A nanobody against the flagellar chaperone FliS, swap by swap

The surface this nanobody covers on FliS, a flagellar secretion chaperone from Clostridia, is built from helices. It mixes acidic side chains with alanines, larger hydrophobic residues, a tyrosine and some arginine.

The target sequence is: MADVNPYQAYLQNTVMMANHKELPALLYDGVLKFLGRAQKAIEAGEVPAAHEALIRAQEIINHLHATLDRNYEISADLAAIYEYCLRRLAEANLKKDAAIVAEVAELIKDLASTWRQAMARVGTNGAASGGS

The starting nanobody is: QVQLQESGGGLVQAGGSLRLSCAVSGITVSTYRMYWYRQAPGKQRELVAIIFLEGSTNYADSAKGRFTISRDNTKNTVYLQMDNLKPEDTAVYYCNAKRRGVSYWGQGTQVTVSS

Computed backbone of the complex, before any changes:
């Protein structure tokens, strides 16, 4: 049986600001951009470029982690996922291991997709001009 | 067909232990993030533990030091070892598998801890 979508509850109560509801999805896209750059740089043997791209991705994930509202249970899941991603990307950077970068990229794609689905539902409740 | 079947719940005295099992068919547990959640009467469902694809784990503060999530890939099964149980651990415990765009839930198993 379907339970209430925890991302939707989170958005309705803690993240929904007039100008900020799209921000987490945009940040996920930024992570994916830098992870893609890192994968290409690792495959090309371009160590400084791989390093910089991985650092940029980790900085975005650190921001996502730091801005979580810890009063909601979904925040514990997101925090654990962000902590995992940071750990794995540090390992990928040390080893220059593109497979680890790909693993983290898949996880971030999952989060971005889930977030956009939840945002679409909340947006239709508050849409003024696009209501049908 | 994907199925997650929890077992191992029951009634236990405070301070006791239980081991929950989540037998999984239709997917390979090592390719999913595997979770335990719980929901007490009148409360929201809360995360208890995660085991990630590479085997590292994460725990809610209420579970740290007392609960251990583990995975047996040959049996396609996830476990939650619960030690030093307290009455506030009383809840229905759910197994959950998540991967890109997919979330599968078990039916839950009741854990009741008497004082």
């Amino acid at each position: 049986m379907a339970d209430v979508n925890p991302y939707q509850a989170y958005l309705q109560n803690t993240v929904m600001m007039a100008n900020h509801k799209e921000l987490p999805a945009l940040l996920y896209d930024g992570v994916l951009k830098f992870l893609g750059r890192a994968q290409k740089a690792i495959e090309a043997g371009e160590v400084p470029a791989a390093h910089e791209a991985l650092i940029r991705a980790q900085e975005i994930i650190n921001h996502l982690h730091a801005t979580l509202d810890r009063n909601y249970e979904i925040s514990a899941d997101l925090a654990a996922i962000y902590e995992y991603c940071l750990r794995r990307l540090a390992e990928a950077n040390l080893k220059k291991d593109a497979a680890i970068v790909a693993e983290v990229a898949e996880l971030i794609k999952d989060l971005a997709s889930t977030w956009r689905q939840a945002m679409a539902r909340v947006g239709t409740n508050g849409a003024a001009s696009g209501g049908s | 067909q994907v199925q997650l079947q929890e077992s191992g719940g029951g009634l236990v005295q405070a301070g006791g232990s239980l081991r929950l099992s989540c037998a999984v068919s239709g997917i390979t547990v090592s390719t999913y993030r595997m979770y335990w959640y719980r929901q007490a009467p009148g409360k929201q469902r809360e995360l208890v533990a995660i085991i990630f694809l590479e085997g590292s784990t994460n725990y809610a503060d209420s579970a740290k030091g007392r609960f251990t999530i583990s995975r047996d890939n040959t049996k396609n099964t996830v476990y939650l070892q619960m030690d030093n149980l307290k009455p506030e651990d009383t809840a229905v415990y759910y197994c959950n598998a998540k991967r890109r765009g997919v979330s599968y839930w078990g039916q839950g198993t009741q854990v009741t801890v008497s004082s």

Residues are numbered sequentially along each chain, not by an antibody scheme. Every structure and every effect on binding described here is computed by a structure prediction model, not measured.

In the starting model, the binder's Tyr35 hydrogen-bonds to the target's Asp77, and framework Leu47 rests on Ala76. From CDR2, Phe52 lies against Ala80 and Tyr84, Glu54 meets Tyr84 and Arg88, and Ser56 and Asn58 hydrogen-bond to Arg87 and Glu83 respectively. From CDR3, Arg100 reaches Glu106 and Asp110. Each variant is made from the incumbent, the best design so far, and compared with it. Swapped residues always belong to the binder, and their contact partners to the target.

What happens when Arg33, in CDR1, goes to Gly? Prediction: the variant ranks lower. Arg33 only grazes the target's Ile81 and Leu107, yet without its side chain the model cannot place the binder with confidence. Such light contacts do not explain the loss.

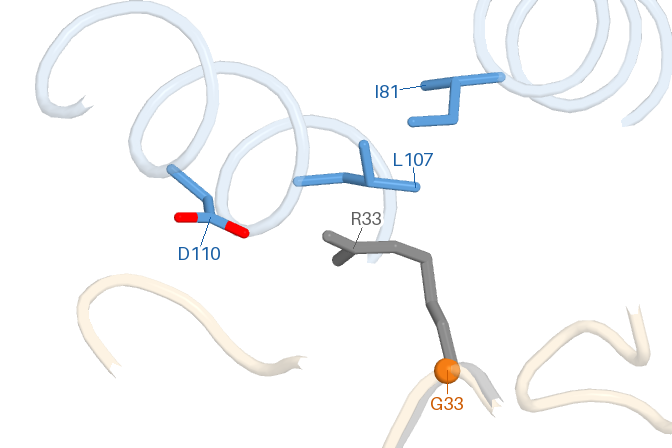
Arg33 to Gly, overlaid on the earlier pose, with the old side chain gray, the new residue orange and the target's Ile81, Leu107 and Asp110 blue. Only one of the repeated predictions is pictured each time, with dashes for its possible hydrogen bonds; the text follows the consensus of the predictions, so the two can differ.

How does Tyr35 to Phe, also in CDR1, fare? Prediction: the swap is computed to be unfavorable. Tyr35 both rests against Asp77 and hydrogen-bonds to it, whereas the Phe variant has no reliable pose. Phe keeps the ring and lacks only the hydroxyl, which suggests that the bond to the carboxylate matters.

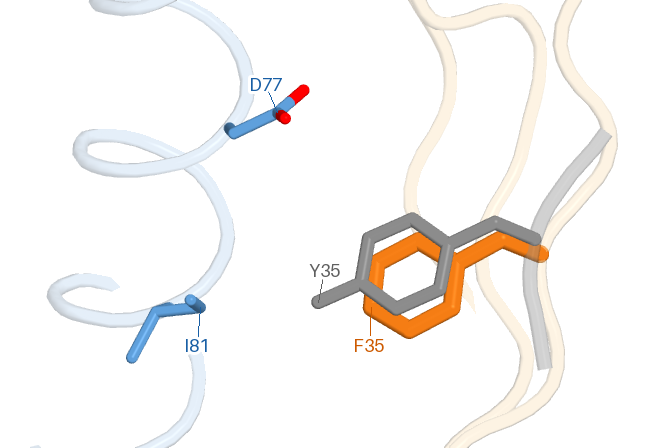
Tyr35 to Phe, beside the target's Asp77 and Ile81.

What about Arg33 to Trp? Prediction: the effect is negative. A broad ring could in principle cover more of Ile81 and Leu107 than Arg does, but no convincing complex emerges. Bulk alone apparently cannot stand in for this flexible, charged side chain.

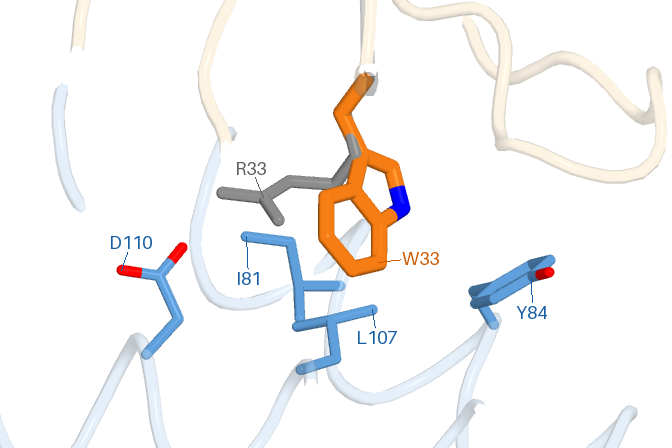
Arg33 to Trp, overlaid on the earlier pose near the target's Ile81, Tyr84, Leu107 and Asp110.

Moving to CDR2, what does Glu54 to Tyr do? Prediction: a loss. Glu54 sits against the target's Tyr84 and Arg88, while with Tyr the binder's placement becomes uncertain. Both neighbors can stack with aromatic rings, so the contacts give no obvious reason.

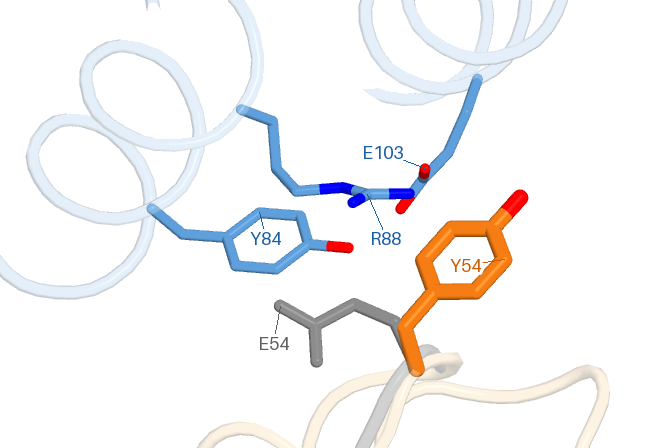
Glu54 to Tyr, overlaid on the earlier pose near the target's Tyr84, Arg88 and Glu103.

How does the design respond to Phe52 to Asn, in the same loop? Prediction: it ranks lower. The Phe ring covers Ala80 and Tyr84, and the Asn variant finds no dependable pose. A short polar amide is probably a poor cover for this largely nonpolar patch.

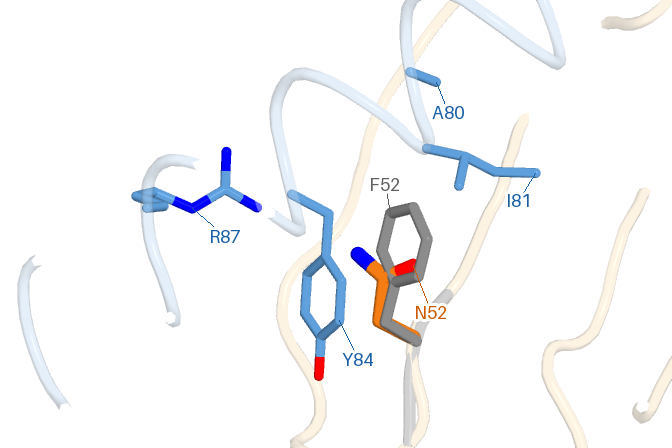
Phe52 to Asn, overlaid on the earlier pose near the target's Ala80, Ile81, Tyr84 and Arg87.

And Phe52 to Val? Prediction: the swap is expected to be harmful. The ring's contacts with Ala80 and Tyr84 give way to an uncertain complex. Val is hydrophobic but short and branched, so the site seems to need reach or a flat face as well.

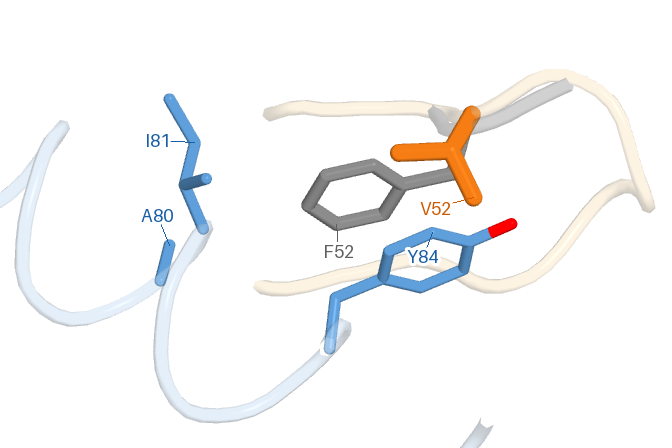
Phe52 to Val, overlaid on the earlier pose near the target's Ala80, Ile81 and Tyr84.

What does Phe52 to Tyr bring? Prediction: a negative effect. The ring that lay on Ala80 and Tyr84 is retained, but the model no longer settles on a pose. Perhaps the added hydroxyl lacks room or a partner. Together, these swaps point to a large, wholly nonpolar ring at this position.

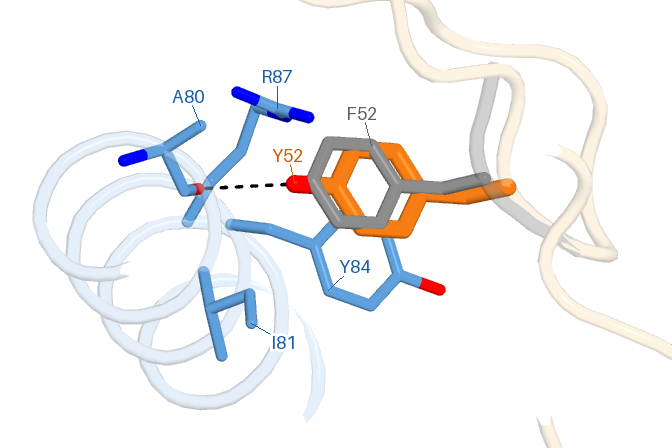
Phe52 to Tyr, beside the target's Ala80, Ile81, Tyr84 and Arg87.

What if Tyr35 to Arg is combined with Glu54 to Lys? Prediction: the pair is computed to be unfavorable. Tyr35 held Asp77 and Glu54 met Tyr84 and Arg88, but neither replacement can be placed reliably. Arg might seem a natural partner for Asp77, though with simultaneous swaps the loss cannot be assigned to either.

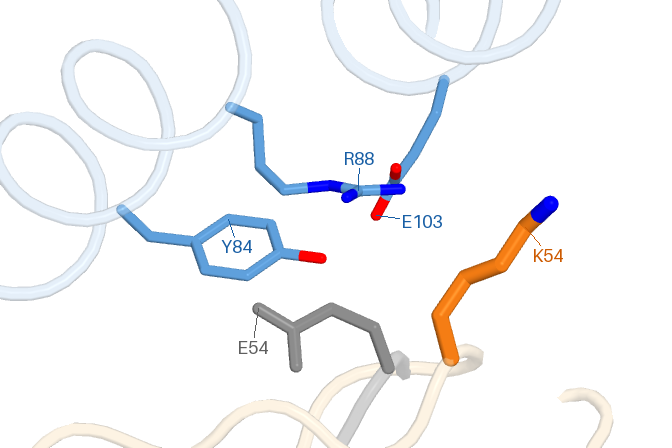
Glu54 to Lys, from the double swap, beside the target's Tyr84, Arg88 and Glu103.

Where does Arg33 to Asn land? Prediction: it ranks below the incumbent. The faint contact with Ile81 and Leu107 again gives way to an unresolved pose. Gly, Trp and Asn all lack a positive charge, so Arg's charge may count on this acidic surface.

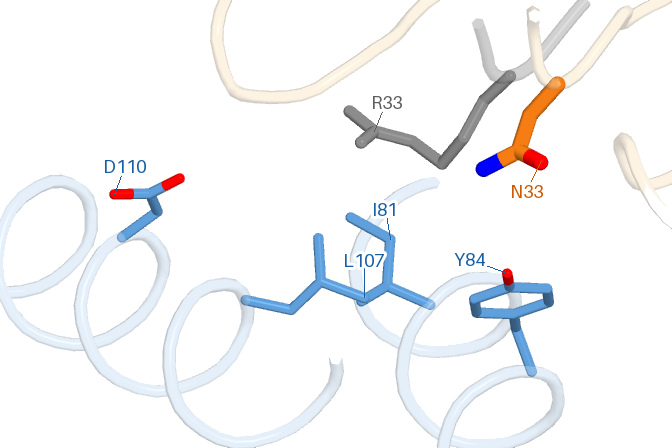
Arg33 to Asn, beside the target's Ile81, Tyr84, Leu107 and Asp110.

What is the effect of Glu54 to Leu? Prediction: it is expected to be harmful. Leu is close to Glu in size and could plausibly lean on Tyr84, yet the model offers no trustworthy arrangement. Like Tyr, it puts a bulky, uncharged group where Glu met Tyr84 and Arg88.

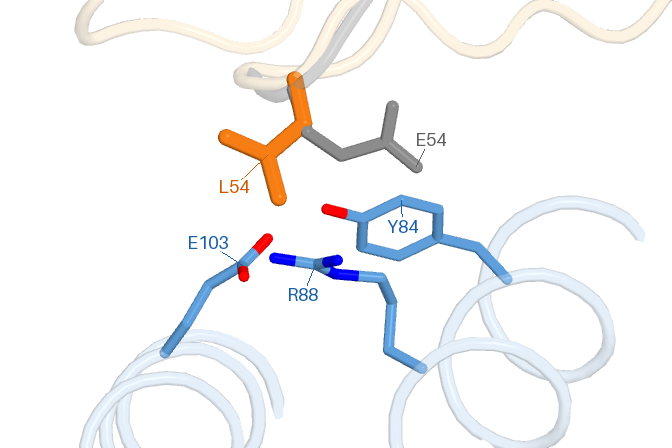
Glu54 to Leu, overlaid on the earlier pose near the target's Tyr84, Arg88 and Glu103.

Next door in CDR2, how does Leu53 to Val do? Prediction: the swap is computed to be harmless, ranking about level. Leu53 just brushes Glu103, and the shorter Val makes no consistent contact. That marginal touch seems to contribute little, and the incumbent keeps Leu.

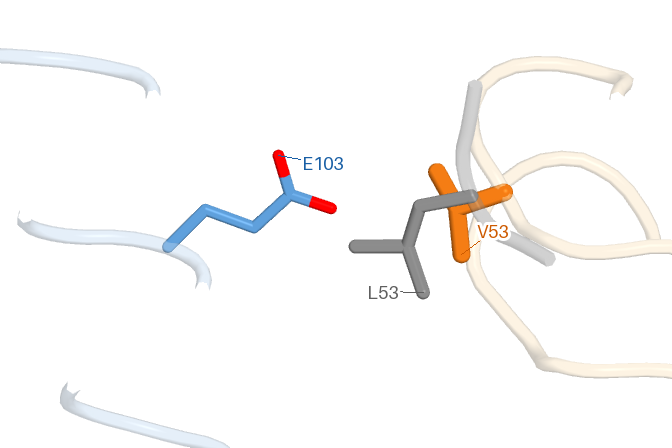
Leu53 to Val, near the target's Glu103.

What comes of Ile50 to Leu in CDR2 together with Arg100 to Tyr in CDR3? Prediction: essentially no change. Ile and Leu both skim Asp77 and Ala80. Tyr100 gives up Arg's salt bridge to Glu106, but lies against Glu106, Lys109 and Asp110 and keeps the backbone hydrogen bond to Asp110. The broader packing may compensate for the lost charge pair, although neither swap is tested alone. Neither is carried forward.

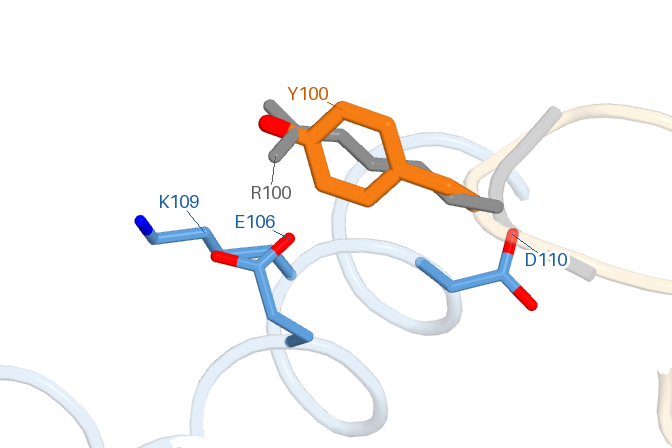
Arg100 to Tyr, from the double swap, beside the target's Glu106, Lys109 and Asp110.

Back in CDR1, what about Tyr35 to Leu? Prediction: a loss. Leu has neither the ring that rests on Asp77 nor the hydroxyl that bonds to it, and the binder's position is left in doubt. As with Phe, a purely nonpolar side chain seems ill suited to this carboxylate.

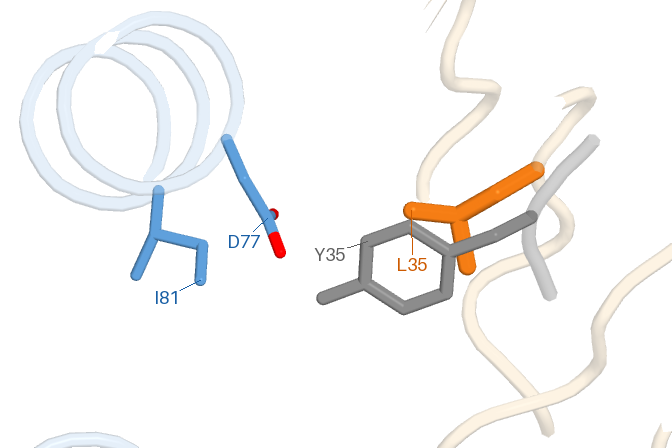
Tyr35 to Leu, beside the target's Asp77 and Ile81.

How does Glu54 to Arg fare? Prediction: the variant ranks higher and becomes the incumbent. The pose shifts, and Arg54 lies against Glu103 where Glu54 had met Tyr84 and Arg88. Elsewhere, Arg33 settles onto Ile81, Phe52 reaches Leu107, and framework Arg45 forms a salt bridge with Glu73, while Ser56 loses its hydrogen bond to Arg87. A positive side chain plausibly suits acidic Glu103, but the predicted gain may owe much to the wider rearrangement.

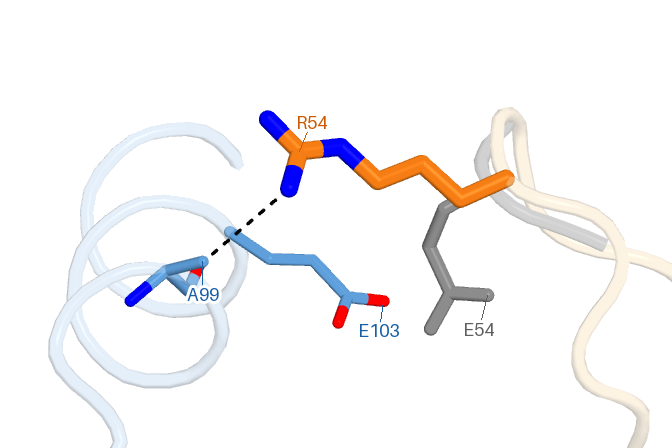
Glu54 to Arg, with the old binder overlaid on the new pose, near the target's Ala99 and Glu103.

What does Arg54 to Ala do to the new incumbent? Prediction: the effect is about neutral, and Arg stays. Ala only brushes Tyr84 and Glu103, so Arg's contact with Glu103 appears dispensable. Removing Glu from near an acidic residue may be what counts. Yet Tyr and Leu remove it too and rank lower, so perhaps the position also dislikes hydrophobic bulk.

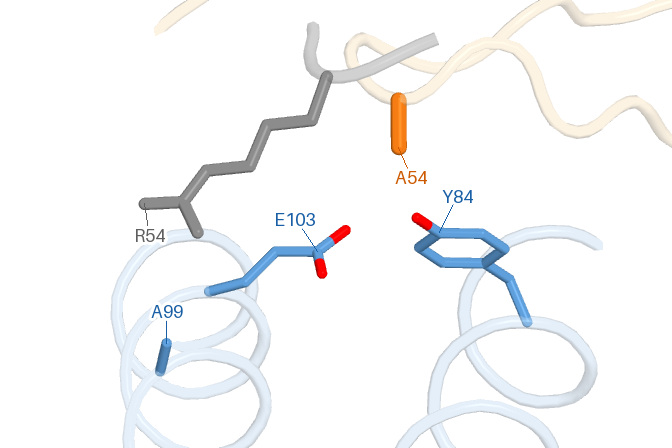
Arg54 to Ala, near the target's Tyr84, Ala99 and Glu103.

What happens with Tyr35 to Lys plus Lys98 to Tyr, in CDR3? Prediction: the combination is computed to be unfavorable. Both original residues touch Asp77, with Tyr35 also hydrogen-bonding to it, and after the exchange no pose is credible. The same chemical groups are present, so their placement probably matters, though the two effects cannot be separated.

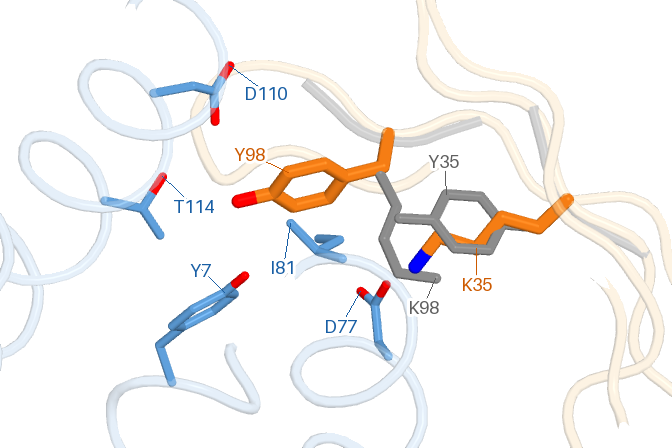
Tyr35 to Lys and Lys98 to Tyr, overlaid on the earlier pose near the target's Tyr7, Asp77, Ile81, Asp110 and Thr114.

What about Asn58 to Tyr in CDR2 along with Ser103 to Ile in CDR3? Prediction: a large gain, and both swaps enter the incumbent. In the shifted pose, Asn58 hydrogen-bonds to Arg87. Tyr58 instead lies across Ala80 and Glu83 and hydrogen-bonds to Glu83. The binder's Ser103 has no lasting contact, whereas Ile103 rests on the target's Pro6. Both swaps add nonpolar contact, a likely reason for the result, but neither can be credited alone.

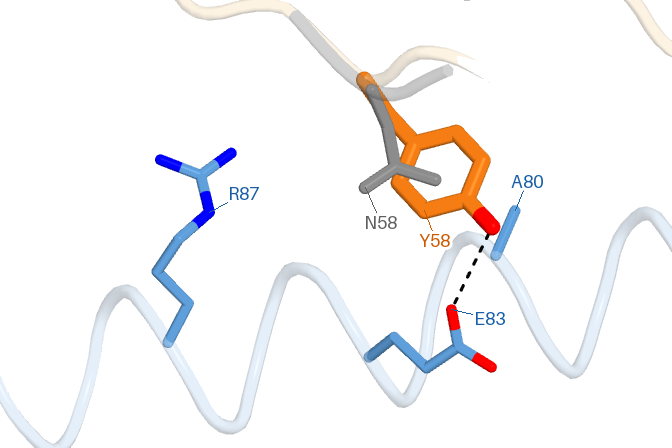
Asn58 to Tyr, from the double swap, beside the target's Ala80, Glu83 and Arg87.

And how does Ser56 to Gly, in CDR2, turn out? Prediction: the swap is expected to be helpful, and it is kept. Ser56 sits against Tyr84, which Gly hardly touches, so added contact at this position is not the explanation. Gly may relieve crowding or let the loop take a more comfortable shape.

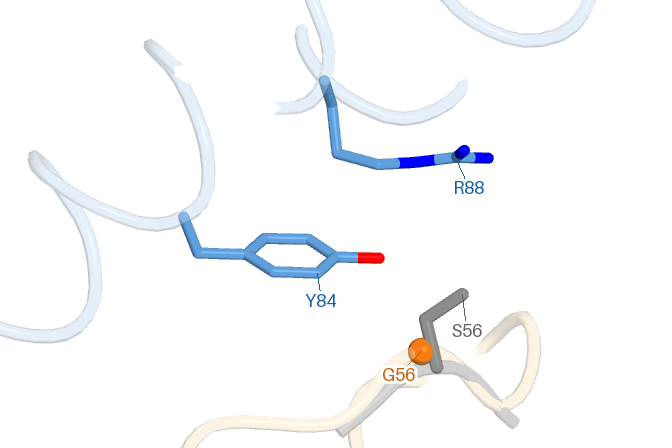
Ser56 to Gly, near the target's Tyr84 and Arg88.

That variant is the best design overall. It carries Glu54 to Arg, Ser56 to Gly, Asn58 to Tyr and Ser103 to Ile, ranks far higher than the start, and has a confidently predicted interface.

Its sequence is: QVQLQESGGGLVQAGGSLRLSCAVSGITVSTYRMYWYRQAPGKQRELVAIIFLRGGTYYADSAKGRFTISRDNTKNTVYLQMDNLKPEDTAVYYCNAKRRGVIYWGQGTQVTVSS

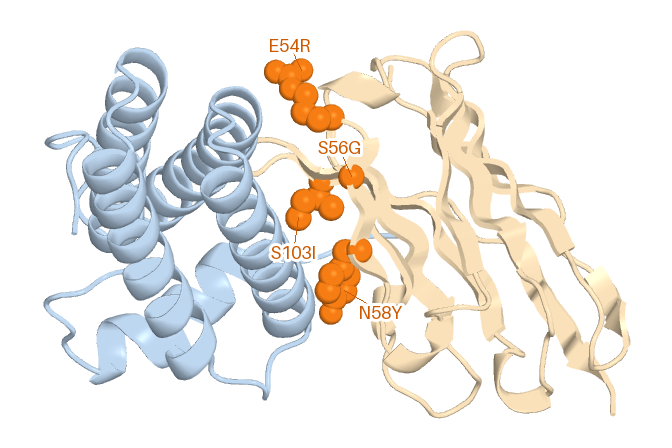
The final complex, with the target pale blue, the binder pale orange and the side chains that differ from the start as orange spheres.

So what does this target want? The predictions favor a nonpolar center ringed by partners for its acidic residues. At the center, the binder's Phe52 covers the target's Ile81, Tyr84 and Leu107, and smaller or more polar replacements rank lower. Tyr35 supplies a ring and a hydroxyl to Asp77, which Lys98 joins through a salt bridge. Arg33 spans both kinds of surface in the final model, lying along Ile81 and Leu107 while pairing with Asp110.

Around the edge, the binder's Arg45 pairs with Glu73 and Arg54 with Glu106, although Ala does about as well at 54. Backbone hydrogen bonds run from Thr57 to the target's Arg87, from Arg100 to Asp110 and Gln117, and from Gly101 to Thr114, which may be why position 100 appears tolerant. The predictions also favor Gly at 56 and, as a pair, Tyr58 over Ala80 and Glu83 with Ile103 against Pro6. They argue against replacing Arg33, Tyr35 or Phe52, even conservatively in the case of the aromatics, and against Glu, Leu or Tyr at position 54.